Side-chain variants of a nanobody against a DUF5405 domain-containing protein

The target was a DUF5405 domain-containing protein: MIVIINEDYQVKVDNYANYTLLKAVRDESGAIKIGKDKLIEQKTIGYYSNMRQALTACIHLMLEDKYDVMELTQYLDELERLEAKFRPVLKRFREED

The starting nanobody, numbered sequentially along its chain, was: EVQLLESGGGLVQPGGSLRLSCAASGFDILFYFMSWVRQAPGKGPEWVSGIIGILDTTYYADSVKGRFTISRDNSKNTLYLQMNSLRAEDTAVYYCARGSNFSKGGYFDYRGQGTLVTVSS

This is the structural model for those sequences.
């Protein structure tokens, strides 16, 4: 099963409940690289034991992508926004607080 | 098994409106990049609009921006396309499609049978 987060990030869930965070590879122009098989090129960011851990790691990476201009207040606002968007996913994986 | 069933097509005058629906089963549309793709008679497929369910981010082809609105109801597992200010060039079969990767260029692993939209004066 795949959970698509945005243009760059997705979580792959296998039949053994392994959660793999993947990121699209971009070329020098900023375009997502497409392999010969017509699929996007991806790199493995990490392996996690549940969806909450994978999404927590994803949040931190998405915030780092905005690092250059983010003040603490903007960071906390964006963190709250992303956590709210991820809550329905955690509910479906039965990982609610 | 994955299934996509489009509905809501029909005959409409220029300037009119239609709302397309796509009922999905066998998967959760919240987790995928969902798109509308259209194919006019004698033409290749054209990507129209897409939505990433988790972040609710919407995307549109330049040819439909400001006229079409993609949306979804996750509780009904249903994707929608509201089409306003329809033009003759919007005449096509409209397909609902699921992407396993993000791509506006159309890397889709499933699509429905389509629904015909005819815009005629």
């Amino acid at each position: 099963m795949i959970v698509i987060i945005n243009e760059d990030y997705q979580v792959k869930v296998d039949n053994y409940a392994n959660y793999t965070l993947l990121k699209a590879v971009r070329d020098e122009s900023g375009a997502i690289k497409i392999g010969k098989d017509k699929l996007i090129e991806q790199k493995t960011i990490g392996y996690y034991s549940n969806m909450r851990q994978a999404l927590t790691a994803c949040i931190h990476l998405m915030l780092e992508d905005k690092y250059d201009v983010m003040e603490l207040t903007q960071y906390l606002d964006e963190l709250e926004r992303l956590e709210a968007k991820f809550r329905p996913v955690l509910k479906r994986f039965r990982e609610e607080d | 098994e994955v299934q996509l069933l489009e509905s809501g097509g029909g005959l409409v005058q220029p300037g009119g409106s239609l709302r397309l629906s796509c009922a999905a089963s066998g998967f959760d549309i919240l987790f995928y990049f969902m798109s509308w793709v259209r194919q006019a008679p004698g033409k290749g497929p054209e990507w129209v609009s897409g939505i990433i369910g988790i972040l609710d981010t919407t995307y549109y082809a330049d040819s439909v921006k400001g006229r079409f609105t993609i949306s979804r109801d996750n509780s009904k597992n249903t994707l929608y396309l509201q089409m306003n200010s329809l033009r003759a060039e919007d005449t096509a079969v409209y397909y609902c499609a699921r992407g396993s990767n993000f791509s506006k260029g159309g890397y889709f692993d499933y699509r429905g049978q389509g629904t015909l939209v005819t815009v005629s004066s």

All structures and effects on binding described here were computed rather than measured.

The first design combined L30I in CDR1 with S100N and S103T in CDR3, and it performed about as well as the start in silico. The binder's Leu30 had rested against target Pro88 and Arg92, whereas isoleucine only grazed Arg92. Asn100 pressed more closely on target Ile2 than serine had, and position 103 made no lasting contact either way. Losses and gains may have cancelled, and the start remained the running best.

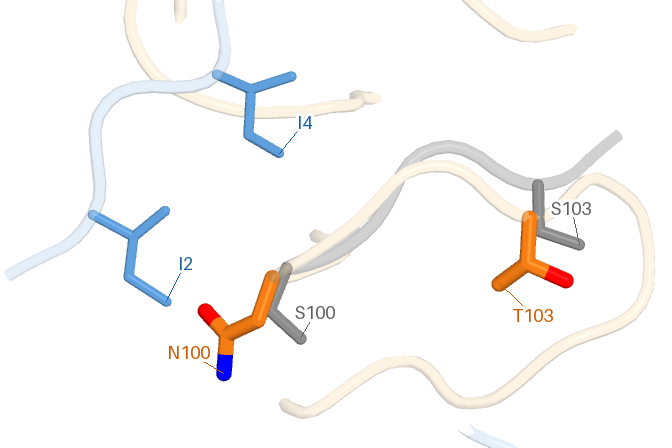
S100N and S103T are shown with target Ile2 and Ile4, with old side chains gray, new ones orange and target residues blue. Here and below, any dashes link polar atoms that lie close in one sampled model; the text goes by what most predictions agree on, which may be fewer bonds.

Pairing L30D with F31I gave a predicted loss. Asp30 formed a salt bridge with target Arg92 but gave up leucine's packing. The Phe31 ring had reached target Met1, Val3, Val89, Arg92 and Phe93, spanning a strand and a helix; isoleucine kept only Val3 and the backbone hydrogen bond to Ile4. The lost packing probably outweighed the salt bridge and new backbone hydrogen bonds from CDR2.

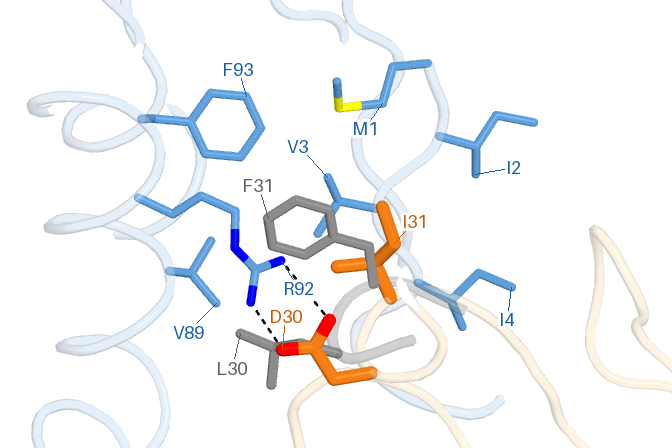
F31I and L30D are shown with target Val3, Val89, Arg92 and Phe93.

S100G alone was strongly disfavored by the calculation. Ser100 had only brushed target Ile2, Ile4 and Gln10, yet the glycine variant could not be placed reliably on the target. Such light contacts do not explain the result; glycine may have made CDR3 too flexible.

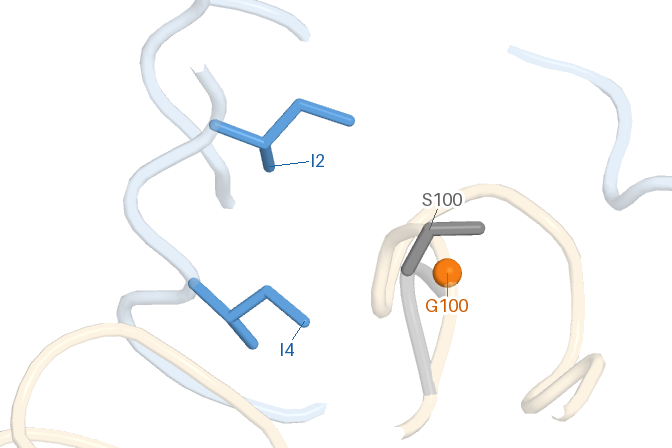
S100G is overlaid on the starting pose beside target Ile2 and Ile4.

A design carrying L30K, F33Y and F102R greatly underperformed the start in silico. Originally, Leu30 met the target helix, Phe33 skimmed target Ile4, and Phe102 lay against target Glu7. Arginine might seem a natural partner for that glutamate, but no dependable binding mode emerged, and the mutations could not be judged separately.

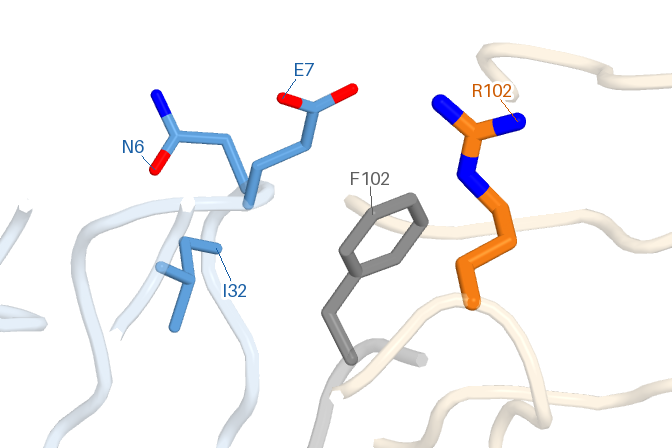
F102R is overlaid on the starting pose near target Asn6, Glu7 and Ile32.

F102I by itself produced a large predicted loss. With the ring against target Glu7 gone, the nanobody's placement became uncertain. Because isoleucine is also hydrophobic, this CDR3 position seemed to need the size or flat shape of phenylalanine.

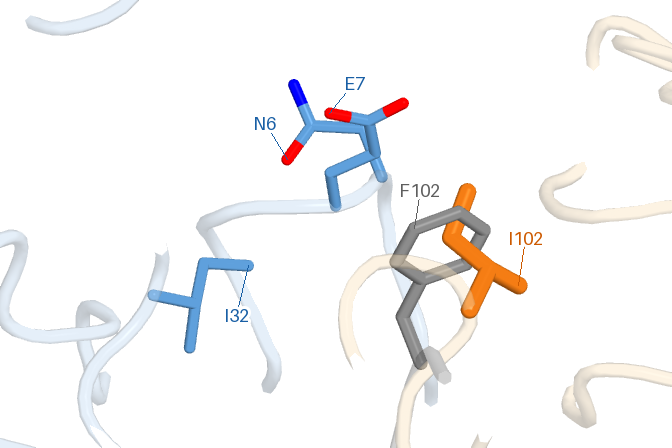
F102I is superimposed on the starting pose with target Asn6, Glu7 and Ile32.

With F31M, F33W and F102R together, the modelled interface deteriorated sharply. The design removed the rings facing target Val3 and Glu7 while enlarging the one near target Ile4. Its complex was too uncertain for new contacts to be read, and no single mutation could be blamed.

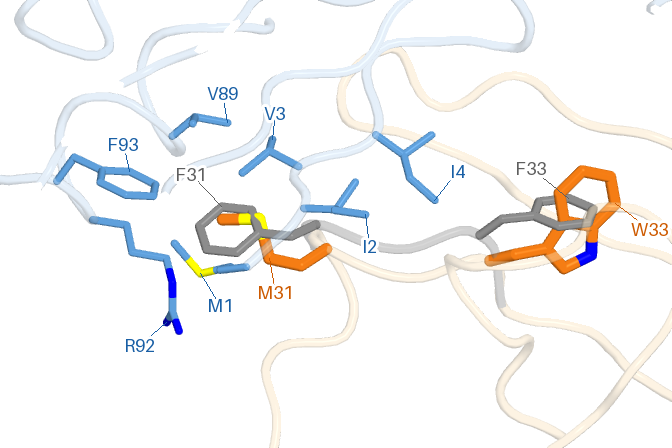
F31M and F33W are shown with target Val3, Ile4, Val89 and Phe93.

The combination of I54N in CDR2 and Y107F in CDR3 was also heavily disfavored by the calculation. Ile54 had nestled among target Val3, Ile5, Phe86 and Val89, and Tyr107 against target Ile34 and Lys38. A polar amide would suit the hydrophobic patch around position 54 poorly, although the paired mutations and an unreliable model left this an inference.

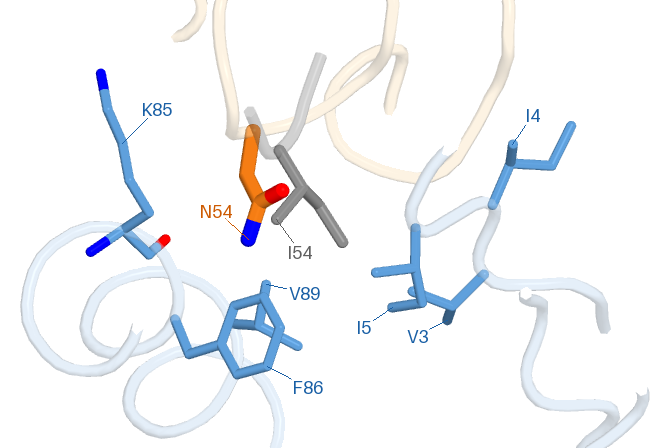
I54N is overlaid on the starting pose among target Val3, Ile5, Phe86 and Val89.

Next came D28E, F31L and D56S, with a large predicted loss. In the start, Asp28 formed a salt bridge with target Arg92, and Asp56 scarcely reached target Lys85. The variant had no trustworthy placement. Removing the broadly packed Phe31 ring was a plausible cause, though not an isolated one.

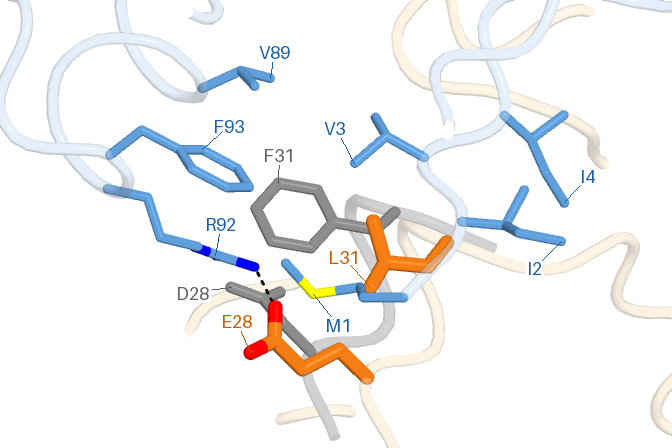
F31L and D28E are shown with target Val3, Val89, Arg92 and Phe93.

The CDR2 mutation I52T underperformed the start in silico. Ile52 had leaned on target Ile4 and Asn6, where a strand runs into a loop. Smaller, more polar threonine probably covered that surface less well, but its contacts could not be established.

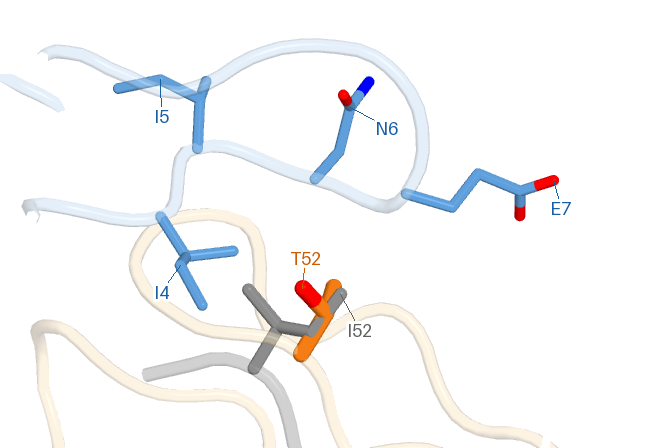
I52T is shown beside target Ile4, Ile5, Asn6 and Glu7.

When D28E, I54F and Y107F were combined, the modelled interface deteriorated. Glu28 preserved the salt bridge to target Arg92. Phe54 stayed on the hydrophobic patch but exchanged target Val3 for Lys85, while Phe107 shifted from target Ile34 and Lys38 to Leu39. The bulkier ring at 54 may have fitted less well, though the contacts did not settle the cause. The start was still the running best.

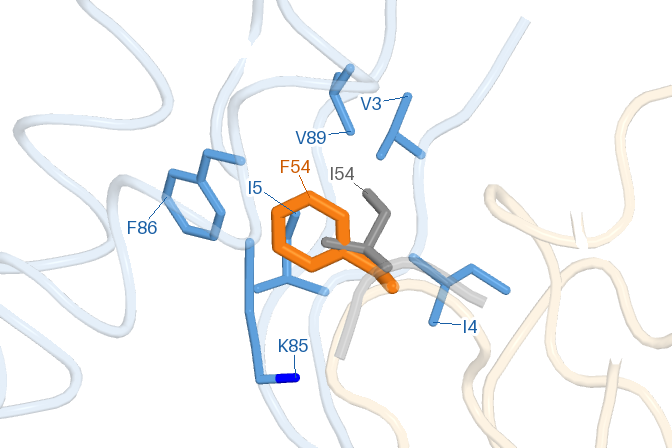
I54F is shown among target Val3, Ile5, Lys85, Phe86 and Val89.

A design with F31Y, S100T and N101Q outperformed the start in silico. Tyr31 retained all of phenylalanine's contacts, and Thr100 touched the target as lightly as serine had. Where Asn101 had packed only against target Ile40, Gln101 also reached Leu39 and hydrogen-bonded to the Ile40 backbone. Glutamine's extra methylene plausibly brought its amide within range, although this mutation was not tested alone. Despite some lost contacts at binder Leu30 and Tyr107, all three mutations were carried forward in the new running best.

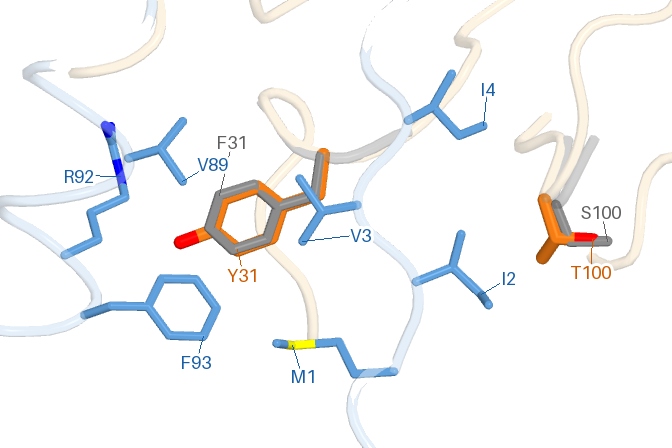
F31Y and S100T are shown with target Ile2, Val3, Ile4 and Phe93.

Adding Y107M left the prediction essentially unchanged, and the mutation was not kept. In the running best, Tyr107 now lay against target Leu39, and methionine did the same. A flexible hydrophobic chain apparently served as well as a ring here.

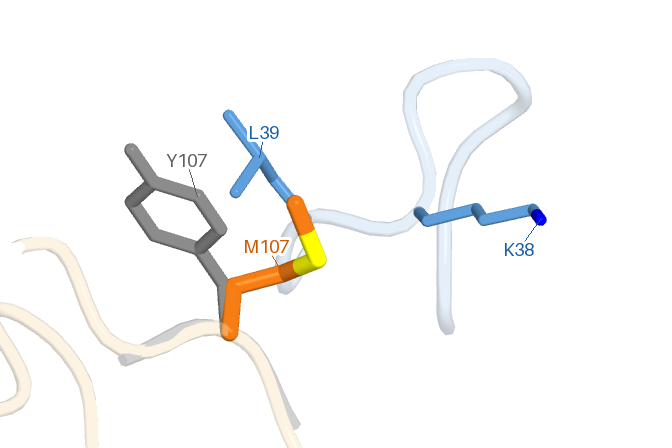
Y107M is shown beside target Lys38 and Leu39.

D56W with F102N fell far below the running best in silico, leaving no credible binding arrangement. Tryptophan added bulk where Asp56 had hardly met target Lys85, and asparagine removed the ring against target Glu7. The result agreed with the sensitivity of binder Phe102 to isoleucine, though Trp56 could also have contributed.

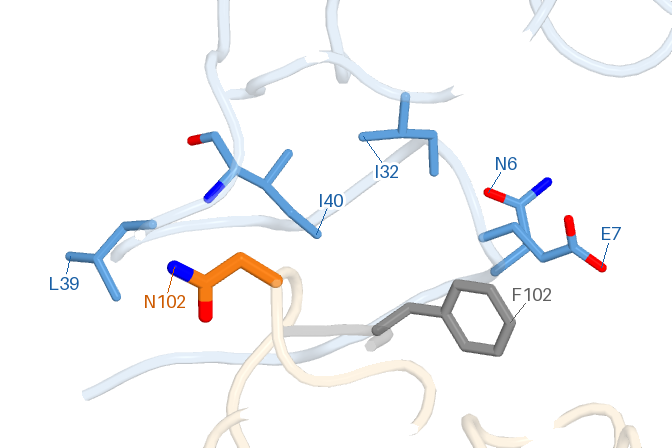
F102N is overlaid on the running best's pose near target Glu7, Ile32 and Ile40.

The single mutation F33A caused a large predicted loss. Both Phe33 and alanine only skimmed target Ile4, but contacts changed elsewhere: binder Asp28 and Leu30 lost their packing against target Arg92, and binder Phe102 left target Glu7, while CDR2 gained backbone hydrogen bonds. The ring may therefore have supported the binding loops from within the nanobody.

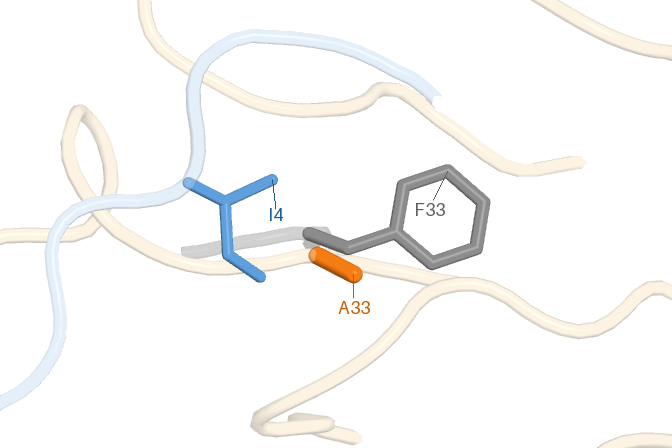
F33A is shown next to target Ile4.

At the same position, F33L was disfavored by the calculation, though less severely. Leucine likewise grazed target Ile4, and binder Leu30 even gained a contact with target Val89, so the contacts did not account for the loss. The order of phenylalanine, then leucine, then alanine was consistent with a space-filling role.

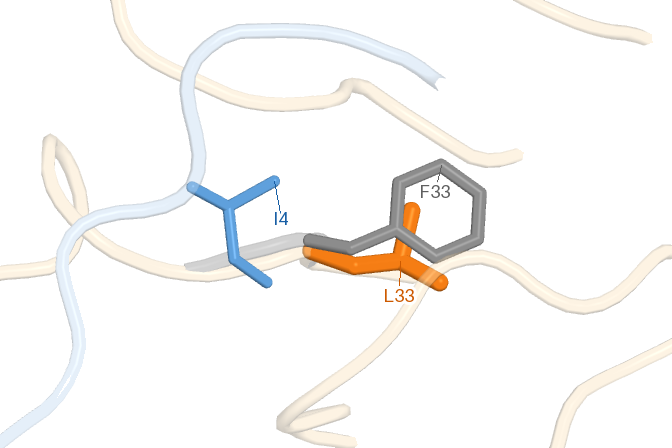
F33L is shown next to target Ile4.

With L55M in CDR2, the modelled interface improved. In the running best, Leu55 had packed only against target Lys85. Methionine kept that contact and extended to target Ile5, Met62, Leu82 and Phe86. Its longer, unbranched chain probably entered this hydrophobic cluster more easily than forked leucine, and Met55 joined the running best.

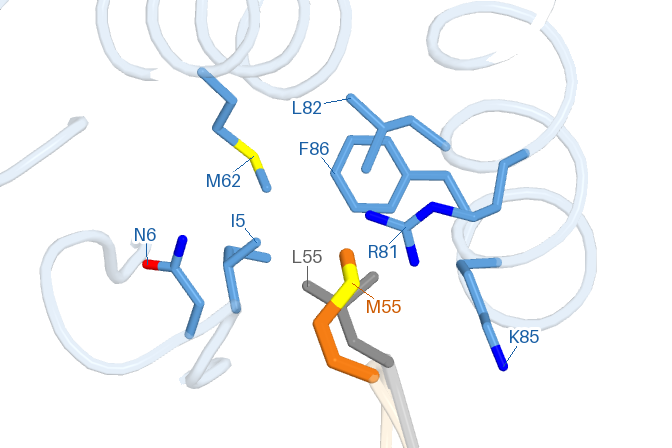
L55M is shown among target Ile5, Met62, Leu82, Lys85 and Phe86.

Y31F together with T100I gave a predicted gain, and both were kept. The restored Phe31 made the same contacts as tyrosine, and Ile100 retained the backbone hydrogen bond to target Gln10 that Thr100 made in the running best. Binder Leu30 also regained target Pro88. Each mutation removed a hydroxyl group, perhaps lowering the cost of shedding water near the target's hydrophobic strand, but the contacts singled out neither.

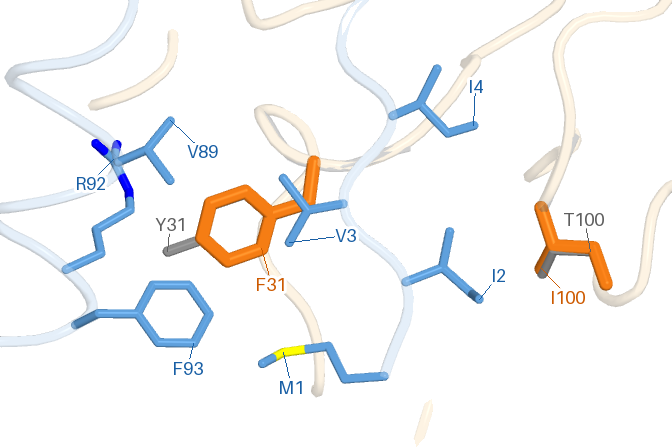
Y31F and T100I are shown with target Ile2, Val3, Ile4 and Phe93.

This design was the best overall and far outperformed the start in silico, with a confidently modelled interface. Its net mutations were L55M, S100I and N101Q: EVQLLESGGGLVQPGGSLRLSCAASGFDILFYFMSWVRQAPGKGPEWVSGIIGIMDTTYYADSVKGRFTISRDNSKNTLYLQMNSLRAEDTAVYYCARGIQFSKGGYFDYRGQGTLVTVSS

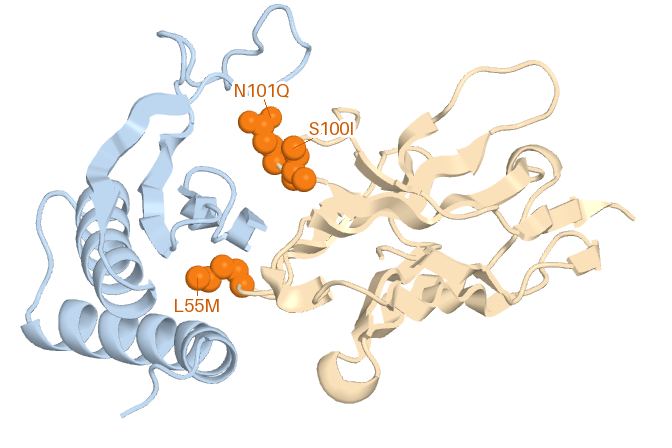
The final complex is shown with the target pale blue, the binder pale orange and side chains that differ from the start as orange spheres.

The predictions favored a binder that covered the hydrophobic surface formed by the target's first strand and the helix bearing Phe86, Val89 and Phe93. On the binder, that meant an aromatic ring at 31, isoleucine at 54 and methionine at 55, with an acidic residue at 28 pairing with target Arg92. Binder Ile52, Tyr59 and Phe102 met the target loop around Glu7, with Tyr59 supplying a hydrogen bond. The favored CDR3 also had isoleucine at 100 and, at 101, a glutamine long enough to hydrogen-bond to target Gln42 and the Ile40 backbone.

The calculation disfavored glycine at binder position 100, threonine at 52 and smaller aliphatic replacements for Phe33 or Phe102. Designs that removed the ring at 31, or made 54 polar or bulkier, also fared poorly in silico, although each carried other mutations. Position 107 accepted methionine in place of tyrosine, whereas Phe33 was worth preserving even though it made so little contact with the target.